# Designing a minibinder for a DUF5655 protein

The target was a DUF5655 domain-containing protein from Candidatus Marsarchaeota group 1.

Target sequence: MSVVFDRLPEEKKKLVSQIRAAIMELDKDILEQVRPHRIVYSKGFAMRDFAELVLERGKVVLRTLSRNYTKTIEIRSAEDIEKALQEAKSALLFV

Starting binder sequence: NPAPALEITERDLFEIGRDEGLSPDQARRLVARFKELKAATGKSTNELYPLVAAVAEAIRRQDQ

The two are predicted to dock like this:
Amino acid sequence: MSVVFDRLPEEKKKLVSQIRAAIMELDKDILEQVRPHRIVYSKGFAMRDFAELVLERGKVVLRTLSRNYTKTIEIRSAEDIEKALQEAKSALLFV
Amino acid sequence: NPAPALEITERDLFEIGRDEGLSPDQARRLVARFKELKAATGKSTNELYPLVAAVAEAIRRQDQ
């Protein structure tokens, strides 16, 4: 269980659950690692990370590793989930 | 009994500090501050986690 995410209001915990499920649907080889303060996503046997969910100054954000930089997308609603998924799909291309 | 919560390590806390926008040196100071708070209160890092934002802000103000 993630200490950080478990302290969120129920509405935001539902958003976290929604984005977690959506990320795992992107590819059959995605691995999810739950840490106390973030959730990390990797693909393949090499365990190369392409995305993580964190709290950043109290905000739920998805960070993606795309080529040579990190992108951060705040998750406030279902619309943000779709934006985050597009960035995660892009990051998967370079895992 | 419910499953125990994952314990926030010092490395986790350093990363939390970085997520709050602290520099590496500032994040190390956050970790040190939490060691002091744990000693003073007897509380775990998980119990003290709600103080992260305030401690991070105090550290940023010191460096102005």

All structures and binding outcomes described here were computed, not measured.

## Round 1

Changing the binder's leucine 6 to tyrosine, glutamate 15 to leucine, tyrosine 49 to glutamine and proline 50 to aspartate likely disfavored binding strongly. No reliable pose emerged. Leucine could not keep Glu15's salt bridges to target Arg35 and Arg38, one possible cause among several. The starting design remained the template, the best design so far.

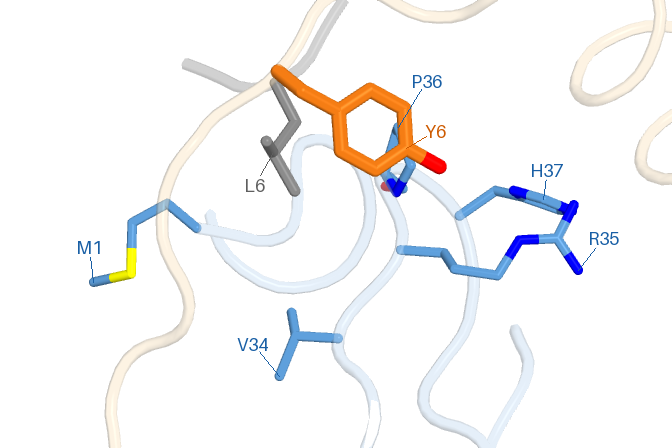
Leucine 6 to tyrosine, overlaid on the earlier pose, with the old side chain gray, the new orange, and target residues including Arg35 and Pro36 blue. Only one of the repeated predictions is pictured each time, with dashes for its possible hydrogen bonds; the text follows the consensus of the predictions, so the two can differ.

## Round 2

The model suggested that tyrosine 49 to glutamine alone left affinity far lower. Tyr49, in helix 3, had rested against target Val4 and Arg7. The variant could not be placed reliably, so this template probably needed the ring's broad packing surface.

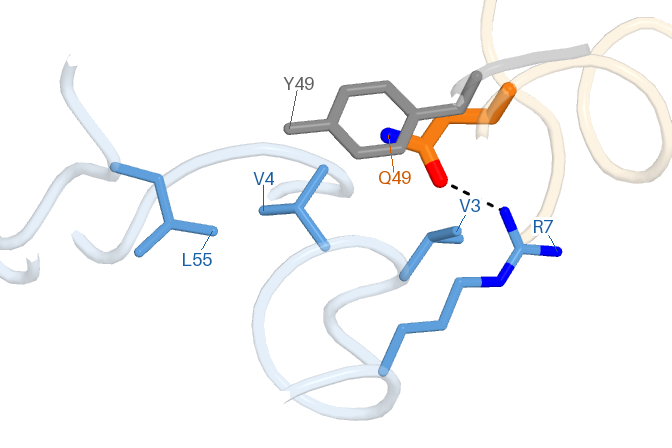
Tyrosine 49 to glutamine, near target Val4 and Arg7.

## Round 3

Following glutamate 20 to alanine, the binder was expected to bind far less tightly. Glu20, in helix 1, had lain against target Arg57. Alanine offered neither reach nor negative charge, perhaps explaining why no convincing complex emerged.

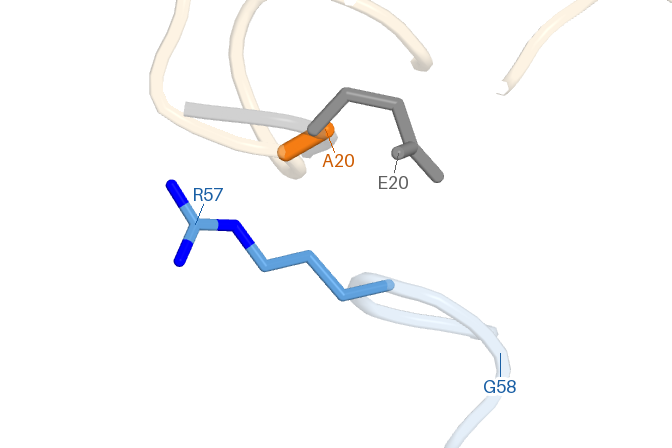
Glutamate 20 to alanine, overlaid on the earlier pose beside target Arg57 and Gly58.

## Round 4

This variant combined aspartate 12 to serine, glutamate 15 to aspartate, isoleucine 16 to valine and tyrosine 49 to aspartate. The computed verdict was strongly destabilizing for binding, with an uncertain pose. The first three positions had all touched target His37, and serine could not retain Asp12's salt bridge to target Arg35. With Tyr49's ring also gone, blame could not be assigned.

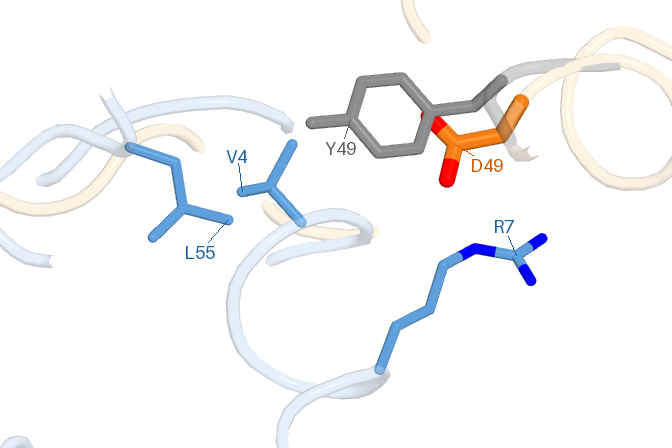
Tyrosine 49 to aspartate, overlaid on the earlier pose near target Val4 and Arg7.

## Round 5

Predicted affinity following leucine 6 to alanine, aspartate 19 to proline, asparagine 46 to glutamate and glutamate 47 to glutamine turned out far lower. The pose was unresolved. Asp19 had paired with target Arg38 and Arg63; proline removed that charge and may have distorted helix 1, although its effect was not isolated.

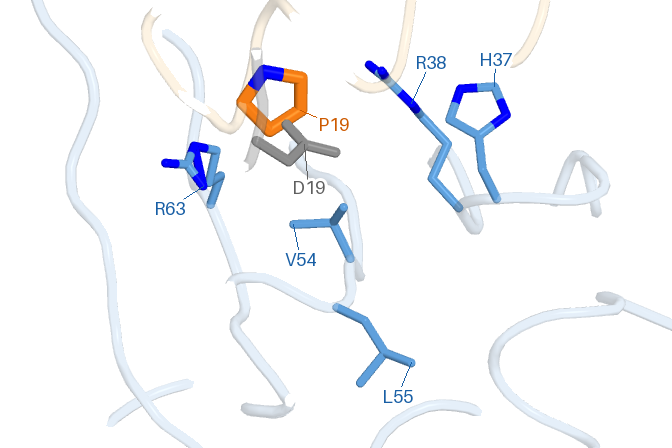
Aspartate 19 to proline, near target Arg38 and Arg63.

## Round 6

On this prediction, leucine 6 to glutamate, glutamate 15 to arginine and proline 50 to leucine would make binding much weaker. No dependable pose was found. Binder Arg15 may have repelled target Arg35 and Arg38, while replacing Pro50 could have disturbed packing against target Arg7.

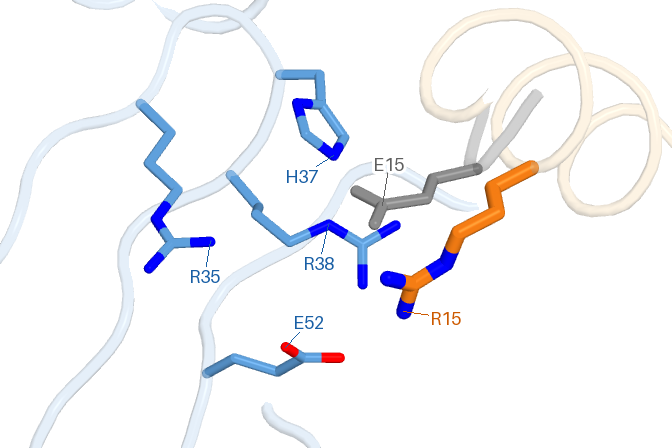
Glutamate 15 to arginine, near target Arg35, His37 and Arg38.

## Round 7

Together, alanine 3 to proline, glycine 21 to leucine and tyrosine 49 to glutamine likely favored complex formation. Loop position 3 had no lasting target contact before or after. Leu21, also in a loop, reached target Glu56 and Arg57, which glycine had not. Gln49 still touched target Val4 and now hydrogen-bonded to Arg7. Elsewhere, binder Asp19 gained a backbone-to-backbone hydrogen bond with target Arg57, while binder Asn46 lost contact with target Val3.

Since Gln49 alone had fared badly, the new loop packing plausibly compensated. This variant became the template.

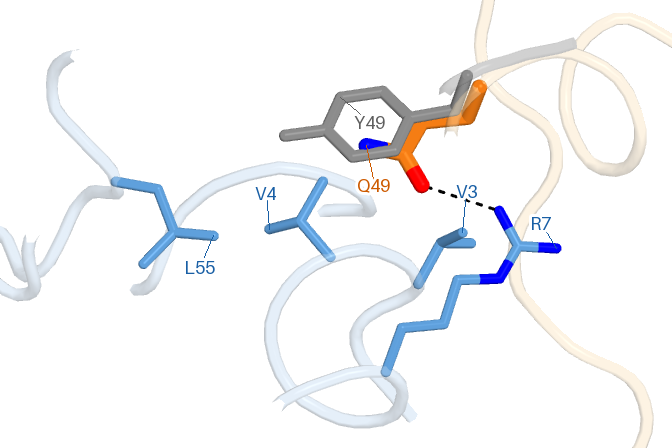
Tyrosine 49 to glutamine, with target Val3, Val4, Arg7 and Leu55.

## Round 8

The model suggested that arginine 18 to methionine left affinity higher. Neither residue at this helix 1 position touched the target consistently, so contacts did not explain the gain. Shedding positive charge may have suited the arginine-rich site. Met18 joined the template.

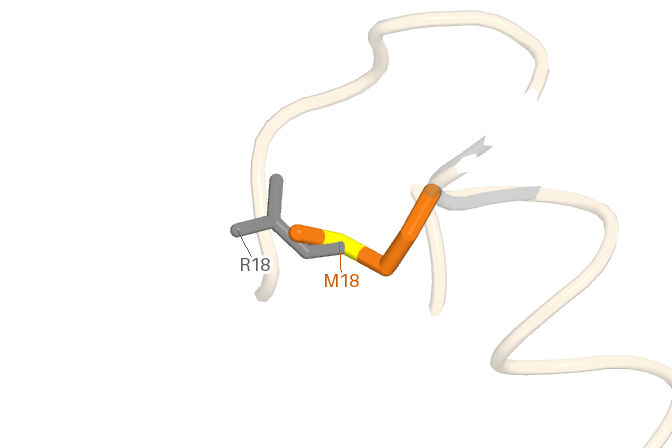
Arginine 18 to methionine, with no target residue close enough to draw.

## Round 9

Following asparagine 46 to threonine, the binder was expected to hold on far less tightly. This helix 3 position kept its backbone hydrogen bond to target Arg7. Binder Ile8 lost contact with target Val3, while binder Glu57 gained a salt bridge to target Arg57. These mixed changes offered no clear explanation, and Asn46 stayed.

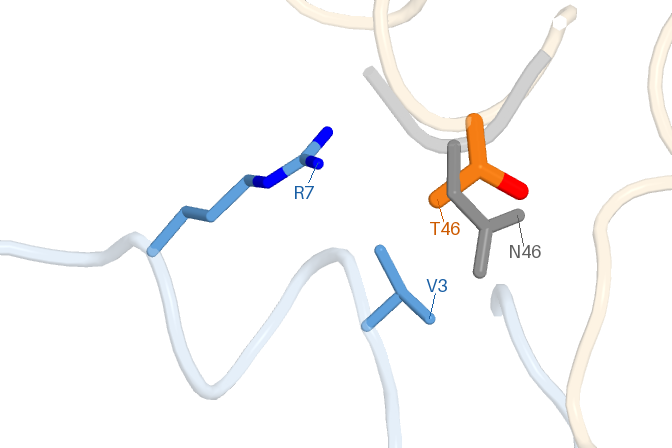
Asparagine 46 to threonine, near target Val3 and Arg7.

## Round 10

The replacements were alanine 5 to glycine, arginine 11 to glutamine, threonine 45 to phenylalanine and valine 55 to glutamate. The computed verdict was stabilizing for binding. Loop residue Gly5 now grazed target Pro36, the three helical positions still made no lasting target contact, and binder Ile8 left target Val3. A more negative overall charge may have helped, but no single replacement could be credited. All four entered the template.

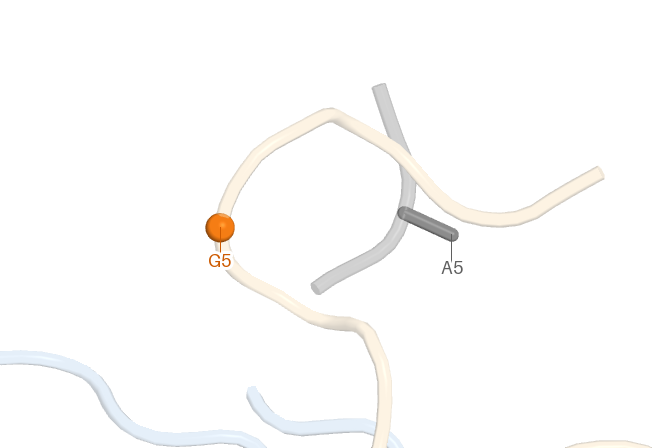
Alanine 5 to glycine, with the old binder overlaid on the new pose and no target residue near enough to draw.

## Round 11

Modelled affinity following leucine 6 to glutamate turned out lower. This loop residue gave up its packing against target Arg35 and Pro36 and touched target Met1 instead. Nonpolar contact apparently mattered more here than another negative charge, and Leu6 stayed.

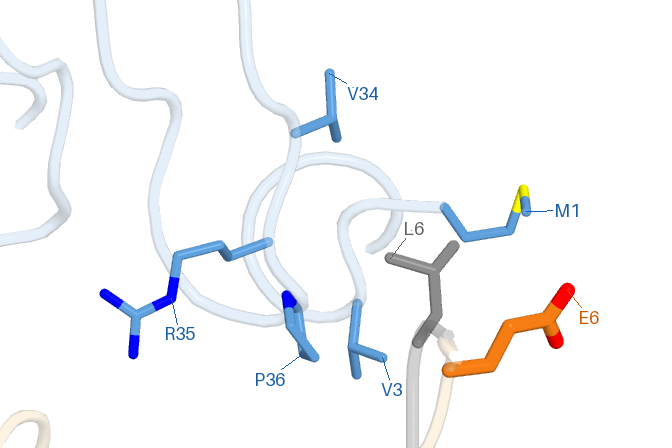
Leucine 6 to glutamate, near target Met1, Arg35 and Pro36.

## Round 12

On this prediction, aspartate 19 to tyrosine would make binding much weaker. Tyr19 lay against target His37 and Val54, hydrogen-bonded to target Glu52 and kept the backbone bond to target Arg57. It lacked the salt bridges to target Arg38 and Arg63, although binder Glu15 picked up Arg38. The new contacts seemed a poor exchange for those charge pairs, and the template was kept.

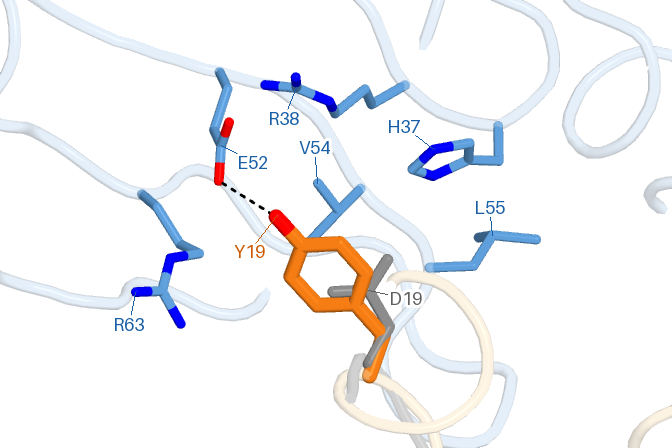
Aspartate 19 to tyrosine, among target His37, Arg38, Glu52, Val54 and Arg63.

## Round 13

Changing glutamate 15 to tyrosine likely disfavored complex formation strongly. Glu15 had formed a salt bridge with target Arg35 and a hydrogen bond with target His37. The variant had no trustworthy pose, suggesting that a bulky neutral ring could not replace the carboxylate.

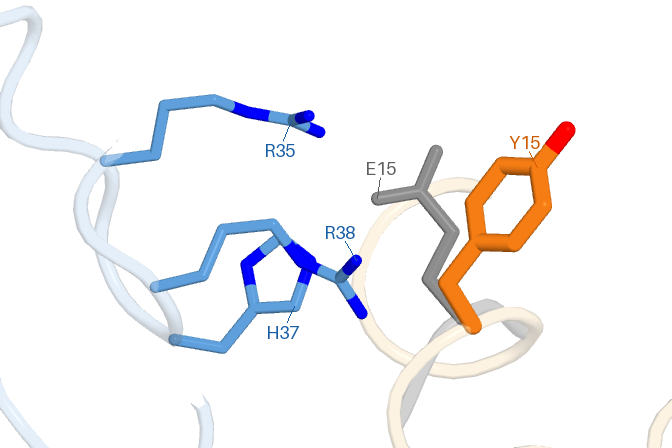
Glutamate 15 to tyrosine, overlaid on the earlier pose near target Arg35, His37 and Arg38.

## Round 14

The model suggested that reverting leucine 21 to glycine left affinity far lower. Packing against target Glu56 and Arg57 disappeared, as did binder Asp19's backbone bond to Arg57. This isolated one replacement from round 7 and implied that leucine both supplied contact and steadied the nearby backbone. Leu21 stayed.

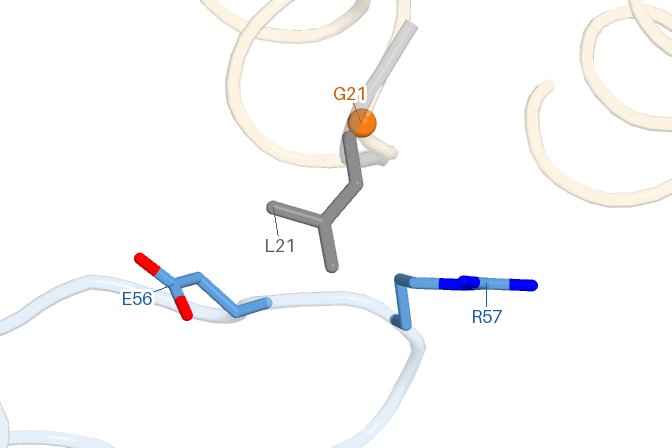
Leucine 21 to glycine, beside target Glu56 and Arg57.

## Round 15

Following glutamate 7 to glycine, aspartate 19 to tryptophan and leucine 21 to glutamine, far looser binding was expected. No pose was convincing. Loop residue Glu7 had only brushed target Pro36, so losing Asp19's charge and Leu21's nonpolar side chain seemed likelier causes.

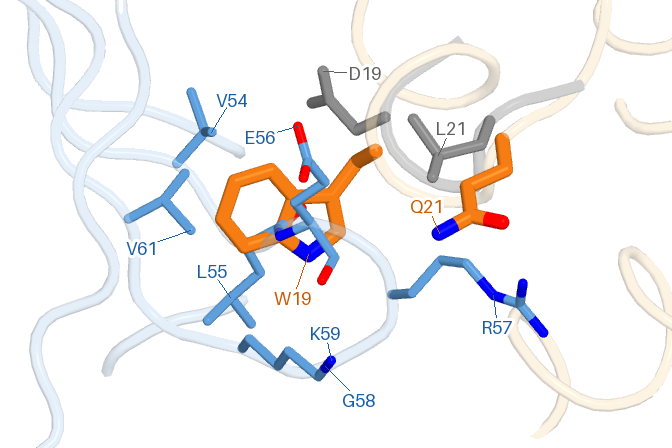
Aspartate 19 to tryptophan and leucine 21 to glutamine, overlaid on the earlier pose near target Val54, Glu56 and Arg57.

## Round 16

For glutamate 47 to tryptophan, the computed verdict was strongly destabilizing for binding. Both residues, in helix 3, merely skimmed target Arg7, leaving the drop unexplained by contacts. Longer-range charge attraction may have been lost. The template kept Glu47.

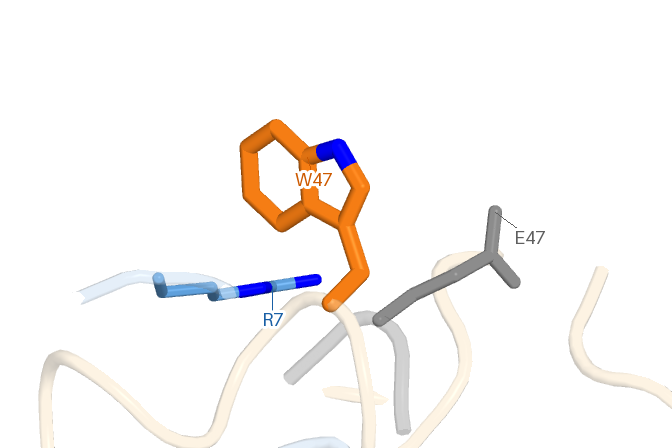
Glutamate 47 to tryptophan, near target Arg7.

## Round 17

Predicted affinity following isoleucine 8 to histidine, aspartate 19 to alanine, glutamate 47 to lysine and glutamine 49 to valine turned out far lower. Placement was uncertain. Loop residue Ile8 had touched target Pro36, and the new side chains could reproduce neither Asp19's salt bridges nor Gln49's hydrogen bond. Any of these changes, or the added positive charge, could have contributed.

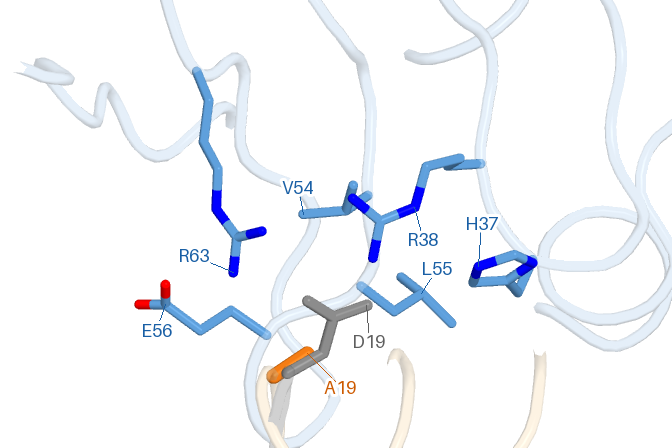
Aspartate 19 to alanine, overlaid on the earlier pose near target Arg38 and Arg63.

## Round 18

On this prediction, isoleucine 8 to leucine, glutamate 15 to asparagine, glutamate 20 to aspartate and glutamate 47 to aspartate would make binding much weaker. No reliable complex emerged. Position 15 lost the charge that had paired with target Arg35, and the shorter Asp20 may have fallen short of target Arg57, but these effects were not separated.

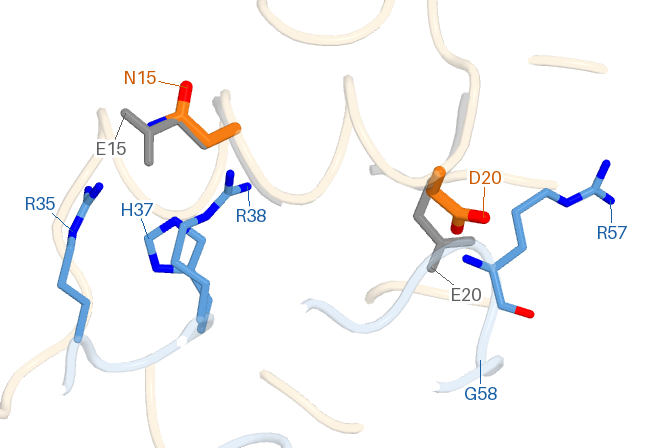
Glutamate 15 to asparagine and glutamate 20 to aspartate, overlaid on the earlier pose near target Arg35, His37 and Arg57.

## Round 19

Together, glycine 5 to proline, isoleucine 16 to valine, aspartate 19 to leucine and leucine 21 to glutamate likely disfavored binding strongly. The pose remained in doubt. Plausible causes included losing Asp19's salt bridges, trimming Ile16 beside target His37 and placing an acid near target Glu56. The template was unchanged.

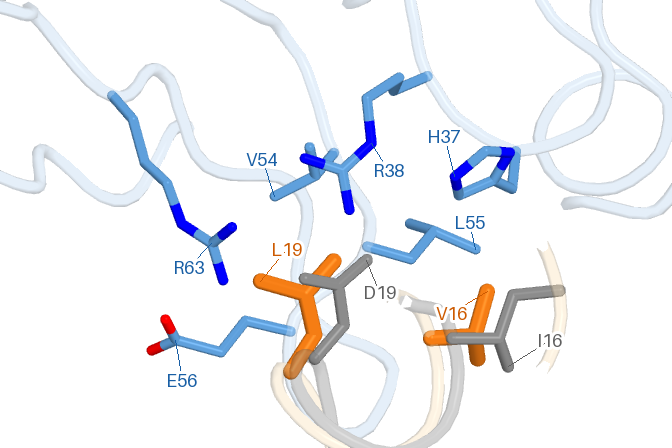
Aspartate 19 to leucine and isoleucine 16 to valine, overlaid on the earlier pose near target His37, Arg38 and Arg63.

## What the target wanted from a binder

The best design was the round 10 template, which carried the replacements from rounds 7, 8 and 10 and was predicted to bind far better than the start.

Final sequence: NPPPGLEITEQDLFEIGMDELLSPDQARRLVARFKELKAATGKSFNELQPLVAAEAEAIRRQDQ

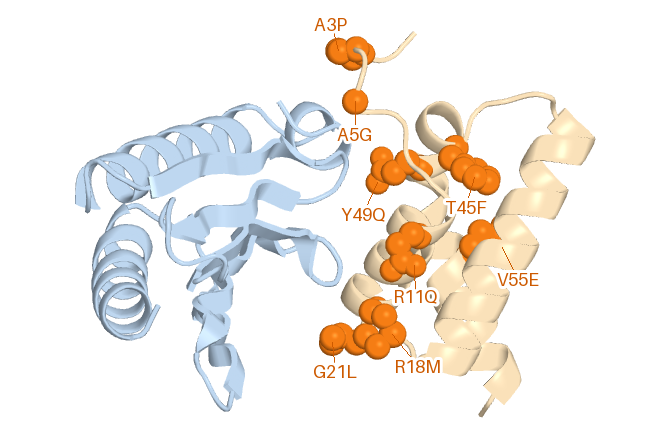
The final complex, with the target pale blue, the binder pale orange and side chains differing from the start as orange spheres.

The predictions favored an acidic helix 1 facing the target's arginines: Asp12 and Glu15 paired with target Arg35, Asp19 with target Arg38 and Arg63, and Glu20 lay against target Arg57. Single replacements supported positions 15, 19 and 20, whereas Asp12 was changed only in combination.

They also favored nonpolar loop residues, with Leu6 against target Arg35 and Pro36, and Leu21 against target Glu56 and Arg57. Binder Ile8 and Ile16 added packing at target Pro36 and His37, respectively. In helix 3, Asn46, Gln49 and Pro50 met target Arg7, although glutamine was accepted at position 49 only alongside Pro3 and Leu21.

The predictions argued against replacing the interface acids with neutral residues, removing either leucine, or introducing Thr46 or Trp47. Reducing positive charge away from the interface accompanied two improvements, but its role remained an inference.